Q: A loop tryptophan, flanked by proline and with tyrosines nearby, stands out at this site on a bacterial MmcQ/YjbR family DNA-binding protein.

The target is: MKKNDLIEYIRTNYGSAPDYPWIKYPDYAVFRHRGNAKWFAIIMSVSADKIGAGDAEKVVDIVNVKAAPEMVGSLRLKDGIYPAYHMNKEHWVTIILDAEFSSEELKSLIDDSYRLTW

The starting minibinder, of 81 residues, is: GPEHYRIFPSGSEDDPDRATLYNTTNGVLYDYDKVEHIDDHMDFVKGVFTKEEIREVLAEMRRKYPRPSRLYRRLKELANQ

How are its variants compared?

A: Each trial makes one or more swaps in the template, the best binder so far. All structures and binding effects here are computed, not measured.

Q: Would Tyr30→Leu, in the binder's third strand, make binding worse or better?

A: Far better, by prediction, and it enters the template. Neither side chain makes steady contact with the target, so the contacts don't explain the gain.

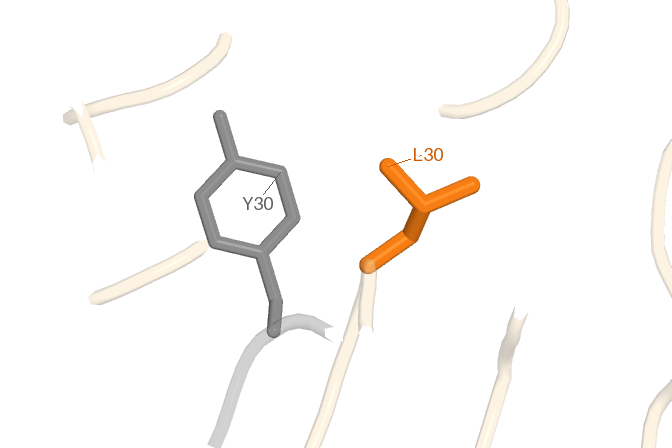
Tyr30→Leu, with the old side chain gray and the new one orange; target residues, otherwise blue, are too distant to appear. The close-ups each come from a single predicted structure, whose polar contacts are dashed; the description keeps to bonds found in a majority of the models.

Q: Does Phe44→Tyr, in the first helix, gain or lose affinity?

A: It loses a great deal of predicted affinity. Phe44 rests against the target's Trp22, Tyr28 and His86, and its backbone hydrogen-bonds to Trp22. The variant has no reliable pose, which suggests the added hydroxyl is poorly accommodated.

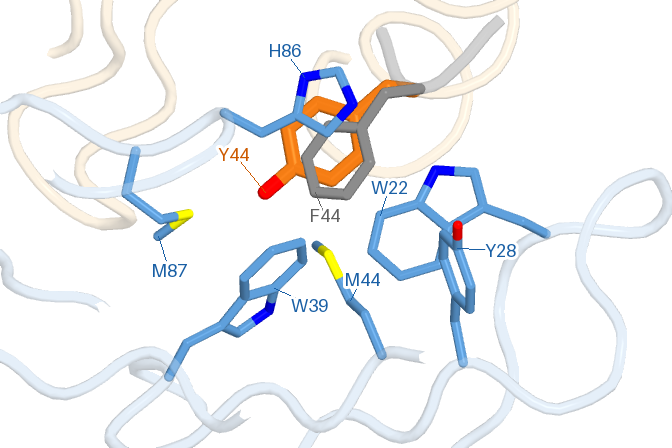
Phe44→Tyr among target Trp22, Tyr28 and His86.

Q: Does Phe44→Trp bind more tightly than the template?

A: No, it is predicted to bind less tightly. The larger ring keeps the old partners and adds target Trp39, Met44 and Met87, but binder Gly27 and Leu29 lose their backbone bonds to target Asn88 and His86. The bulk may dislodge that strand.

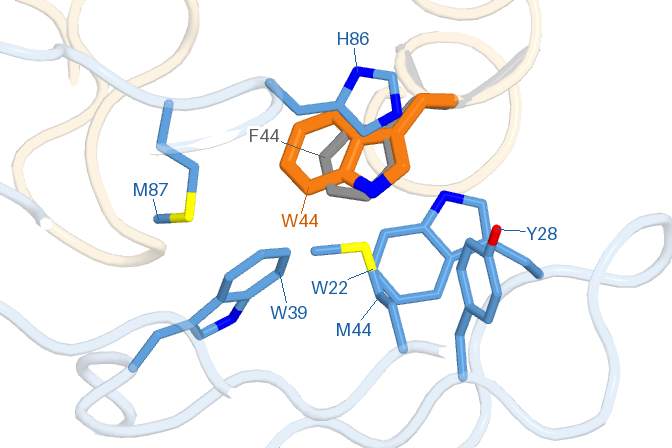
Phe44→Trp with target Trp22, Trp39, Met44 and Met87.

Q: Is the effect of Gly27→Thr with Asp43→Met positive, negative or null?

A: Strongly negative for modelled affinity. Gly27, in the third strand, bonds to the backbone of target Asn88, while Asp43, in the first helix, forms a salt bridge with target Lys24. Methionine cannot pair with that charge, but the variant's placement is uncertain and either swap could be responsible.

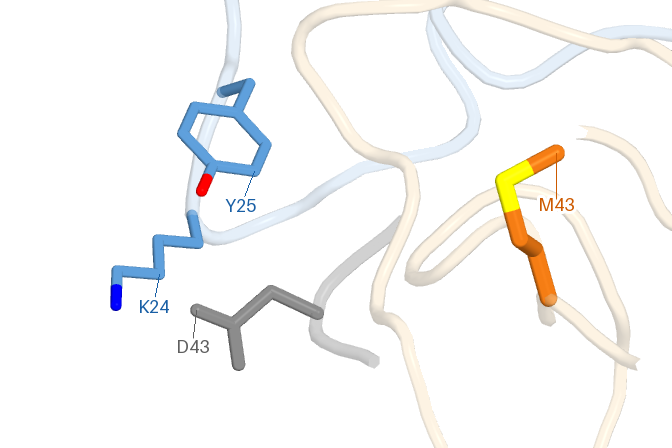
Asp43→Met, overlaid on the template's pose, near target Lys24 and Tyr25.

Q: Would Tyr22→Leu with Asp43→Trp make the binder worse or better?

A: Far worse, in the prediction. The binder's Tyr22, in the second strand, touches target Asn88, and Asp43 lies against target Lys24 and Tyr25. The tyrosine ring and the negative charge go together, and no convincing pose remains to show which matters.

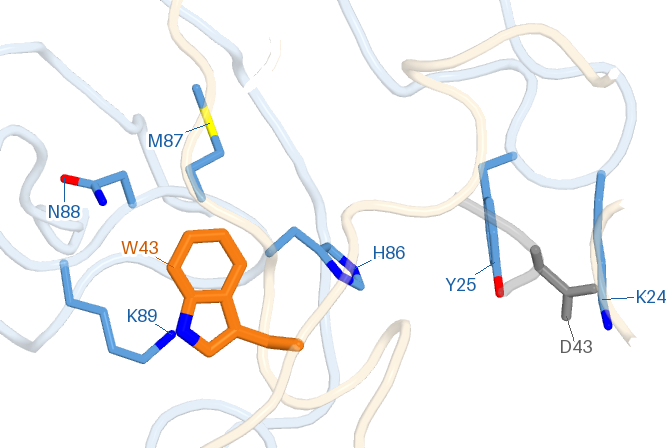
Asp43→Trp, overlaid on the template's pose, beside target Lys24 and Tyr25.

Q: Does Leu29→Glu, in the third strand, gain or lose affinity?

A: It gains predicted affinity and is carried forward. Leucine lies against target His86, Met87 and Asn88. Glutamate forms a salt bridge with target Lys66 and hydrogen-bonds to His91 and Trp92, apparently satisfying polar groups that leucine cannot. The pose shifts too: this position's backbone bond moves from target His86 to Asn88, and binder Asn26 replaces Thr25 in pairing with the backbone of target Trp39.

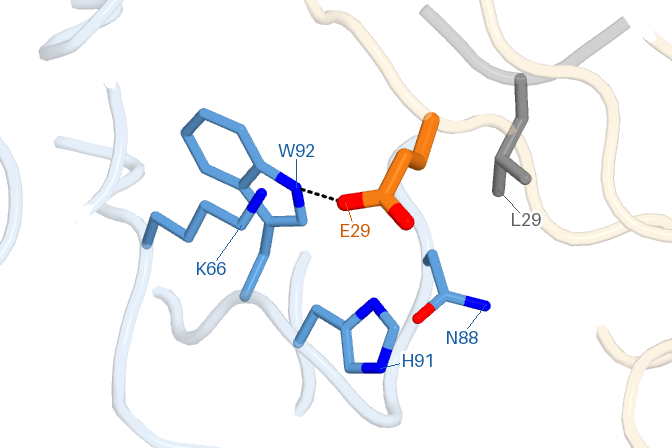
Leu29→Glu, with the old binder overlaid on the new pose, among target Lys66, Asn88, His91 and Trp92.

Q: Does Asp40→Val with Asp43→Leu tighten binding?

A: No, computed binding is far weaker. These first-helix aspartates pair with target Lys50 and Lys24, respectively. Hydrocarbon side chains can make neither salt bridge, which may be why the variant cannot be placed with confidence.

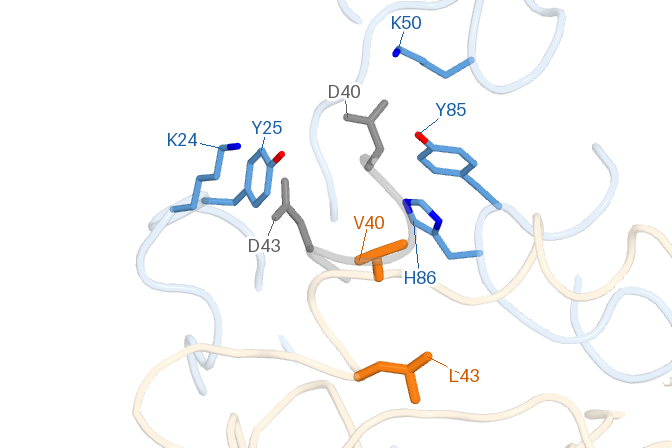
Asp40→Val and Asp43→Leu, overlaid on the template's pose, near target Lys24, Tyr25 and Lys50.

Q: Is the effect of Phe44→Gln positive, negative or null?

A: Strongly negative, by prediction. In this template, Phe44 nestles among target Trp22, Met44, His86 and Met87. A flexible, polar amide is probably a poor substitute among those rings and methionines, and no dependable pose emerges.

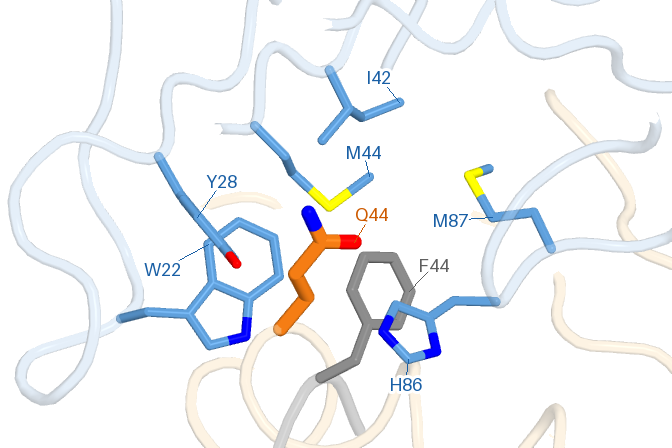
Phe44→Gln, overlaid on the template's pose, among target Trp22, Met44, His86 and Met87.

Q: Would Asp31→Glu, in the third strand, make binding worse or better?

A: Neither, as modelled, so the template stays. Aspartate touches target Asn88 and bonds to the backbone of Lys89. The glutamate variant adds backbone bonds with target His86 and Met87, while binder Asp33 takes over Glu36's salt bridge to target Lys89. Extra contacts need not improve a design.

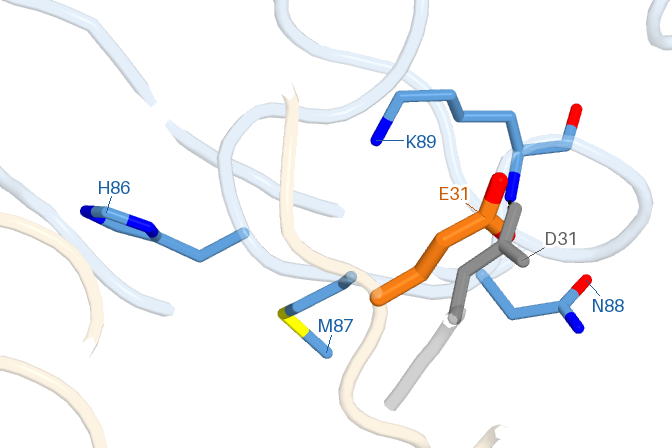
Asp31→Glu along target His86, Met87, Asn88 and Lys89.

Q: Does His37→Asp, in a binder loop, gain or lose affinity?

A: Neither; predicted affinity is about the same, and the swap is left out. Contact with target Lys50 becomes a salt bridge, perhaps of little value because binder Asp40 already pairs with that lysine.

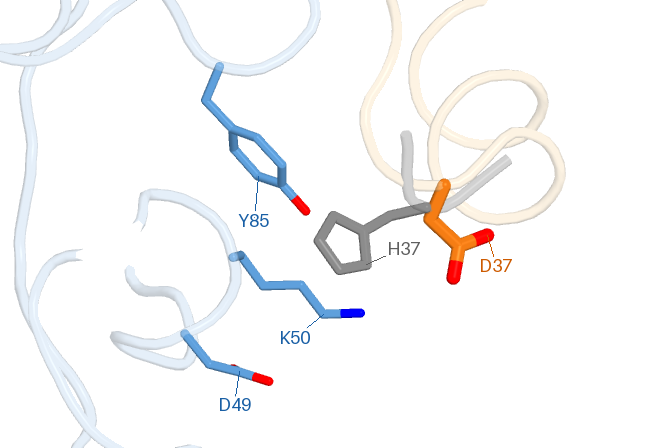
His37→Asp near target Asp49, Lys50 and Tyr85.

Q: Does Val28→Ile with Asp31→Glu bind more tightly?

A: No, about as tightly in the prediction, leaving the template unchanged. Isoleucine keeps valine's contacts from the third strand to target Trp39 and Met87, and also reaches Trp92. Glu31 makes the same contacts it makes alone. There seems to be room for the extra carbon, but little reward.

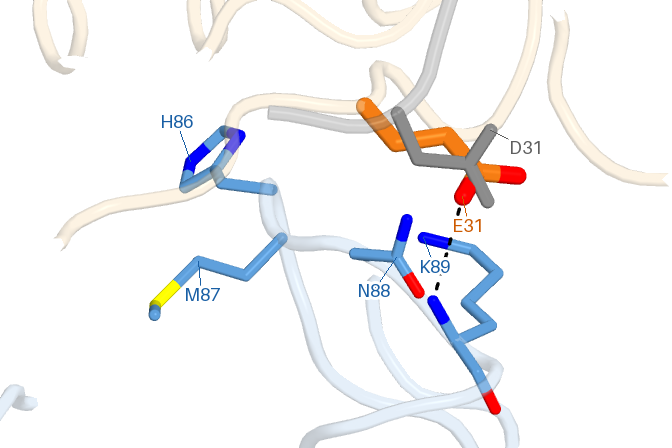
Asp31→Glu, from the paired swaps, beside target His86 through Lys89.

Q: Is Glu29→His with Asp31→Leu positive, negative or null?

A: Strongly negative for computed affinity. His29 touches only target Asn88, giving up glutamate's links to Lys66, His91 and Trp92, and Leu31 has no lasting target contact. Losing this polar network is a likely cause, though each swap's share is unknown.

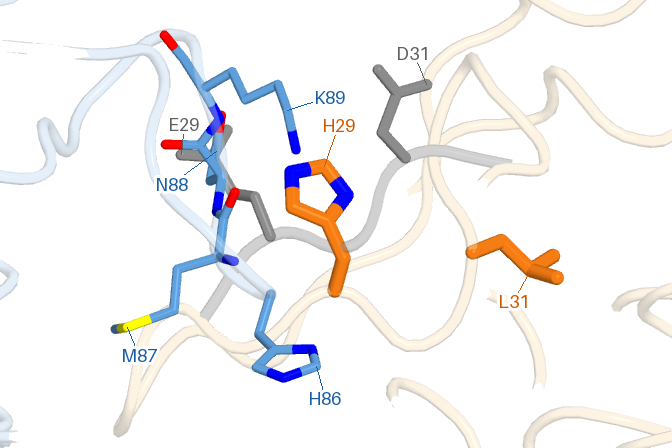
Glu29→His and Asp31→Leu, with the old binder overlaid on the new pose, beside target His86 through Lys89.

Q: Would Val48→Leu, in the first helix, make binding worse or better?

A: Far worse, as predicted. Valine touches target Trp39, and leucine reaches Trp22 as well. However, binder Thr24 and Asp43 lose backbone bonds to target Lys38 and Trp22, and binder Phe44 parts from target Met44. The longer side chain may act as a wedge.

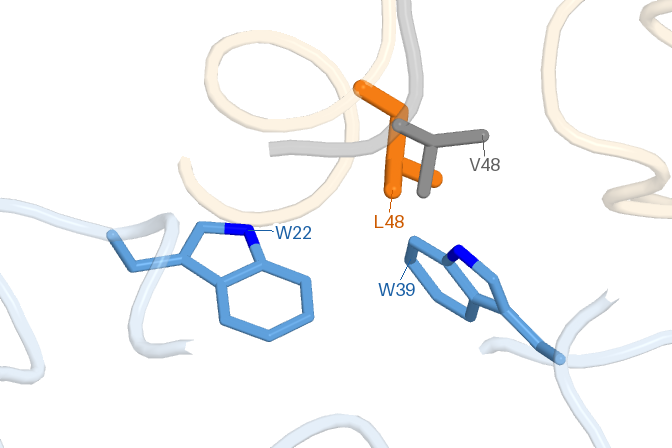
Val48→Leu with target Trp22 and Trp39.

Q: Does Phe44→His gain or lose affinity?

A: It is expected to lose heavily. Histidine keeps a ring, but a smaller, more polar one that probably suits target Trp22, Met44 and Met87 less well. The pose is too uncertain to assign new contacts.

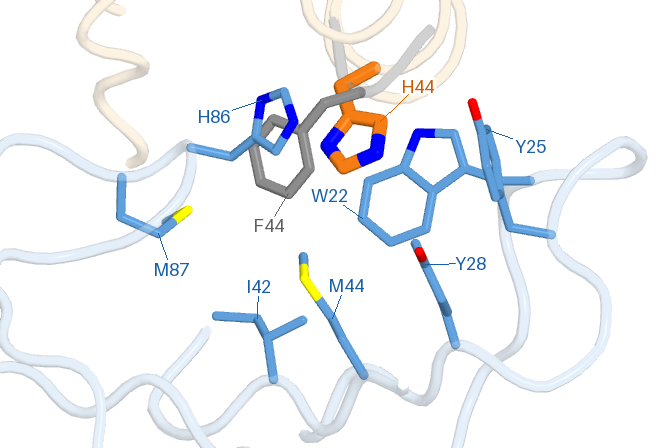
Phe44→His among target Trp22, Met44, His86 and Met87.

Q: Does Asn26→Ser with Phe44→Tyr tighten binding?

A: No, modelled binding is much weaker. In its loop, Ser26 keeps asparagine's backbone bond and packing with target Trp39. Tyr44 keeps phenylalanine's contacts except target Met87. Such small changes hardly explain the loss, though tyrosine's earlier result makes it a suspect.

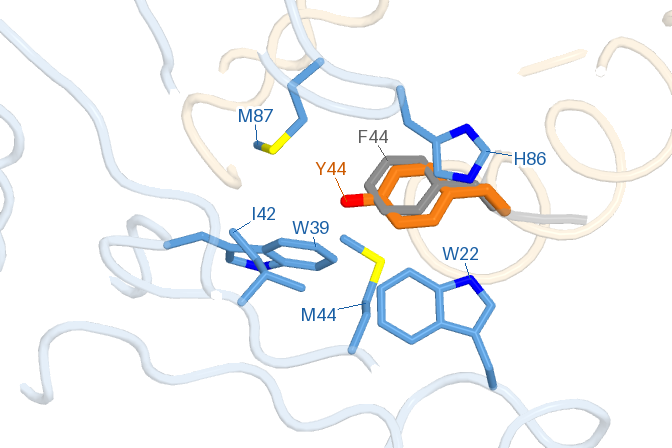
Phe44→Tyr with target Trp22, Trp39, Met44 and His86.

Q: Is Thr20→Ile with Asp40→Glu positive, negative or null?

A: Positive for predicted affinity, and both join the template. Threonine, in the second strand, only grazes target Asn88, whereas isoleucine settles against it. Glu40 keeps the salt bridge with target Lys50. Elsewhere, binder Val48 reaches target Trp22, and binder Glu29 trades its hydrogen bond to target Trp92 for one to Asn88. Closer packing may help, but neither swap can be credited alone.

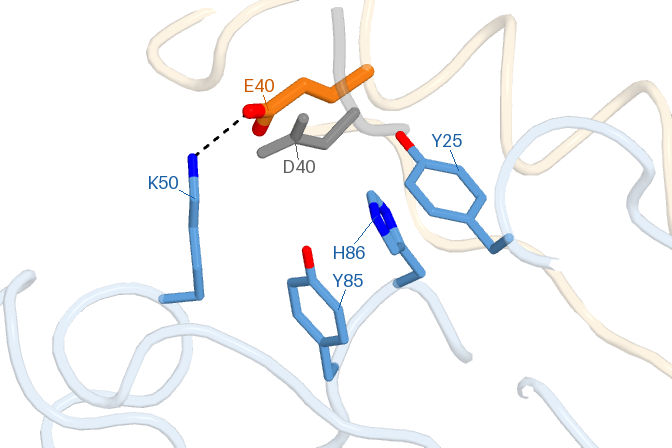
Asp40→Glu near target Tyr25, Lys50, Tyr85 and His86.

Q: Would Glu29→Pro make binding worse or better?

A: Worse, by prediction. Proline keeps the backbone bond to target Asn88 and touches Trp92, but cannot make glutamate's side-chain hydrogen bonds to Asn88 and His91. Binder Ile20 and Asp31 also lose contacts, suggesting a looser fit along this target loop.

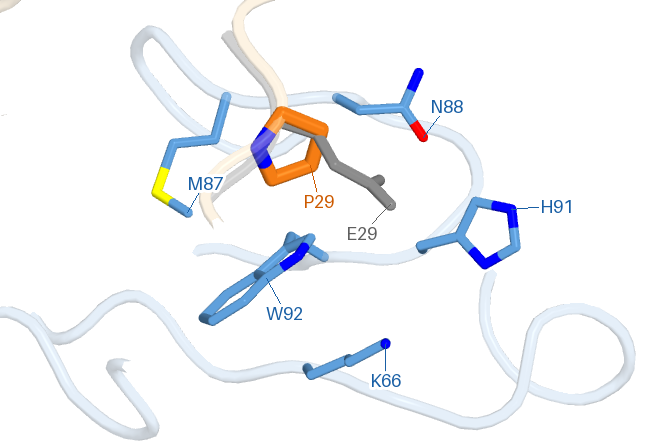
Glu29→Pro among target Lys66, Asn88, His91 and Trp92.

Q: Which design ranks best overall?

A: The one carrying Thr20→Ile, Leu29→Glu, Tyr30→Leu and Asp40→Glu. It is predicted to bind far better than the start, with a confidently modelled interface.

Its sequence is: GPEHYRIFPSGSEDDPDRAILYNTTNGVELDYDKVEHIDEHMDFVKGVFTKEEIREVLAEMRRKYPRPSRLYRRLKELANQ

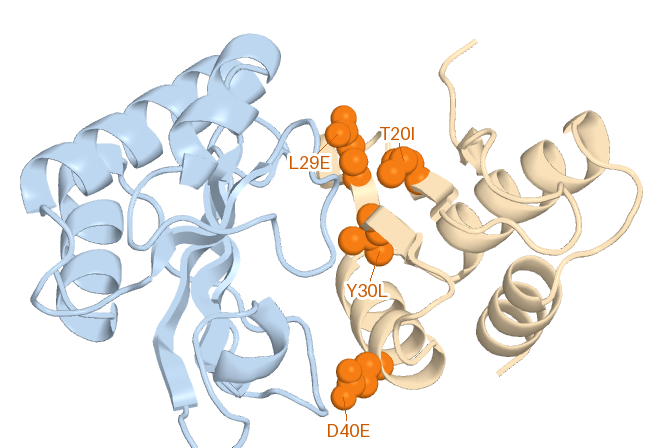
The whole complex, target pale blue and binder pale orange, with side chains that differ from the start as orange spheres.

Q: What does this target want from a binder?

A: The predictions favor phenylalanine at binder position 44, against target Trp22, Met44 and His86; every larger or more polar replacement tried fares worse. Beside target Trp39, they favor compact valine over leucine at binder position 48, while position 28 accepts valine or isoleucine.

Along the target loop from His86 to His91, they favor backbone pairing from the binder's third strand, with glutamate at 29 and either acid at 31. Acids at binder positions 40 and 43 meet target Lys50 and Lys24, though the support for them, and for Ile20, comes from paired swaps. Leucine is favored over tyrosine at binder position 30 for reasons the contacts don't reveal.

The changes to avoid, on these predictions, are replacing those acids with nonpolar side chains and adding bulk that wins local contacts at the expense of backbone hydrogen bonds.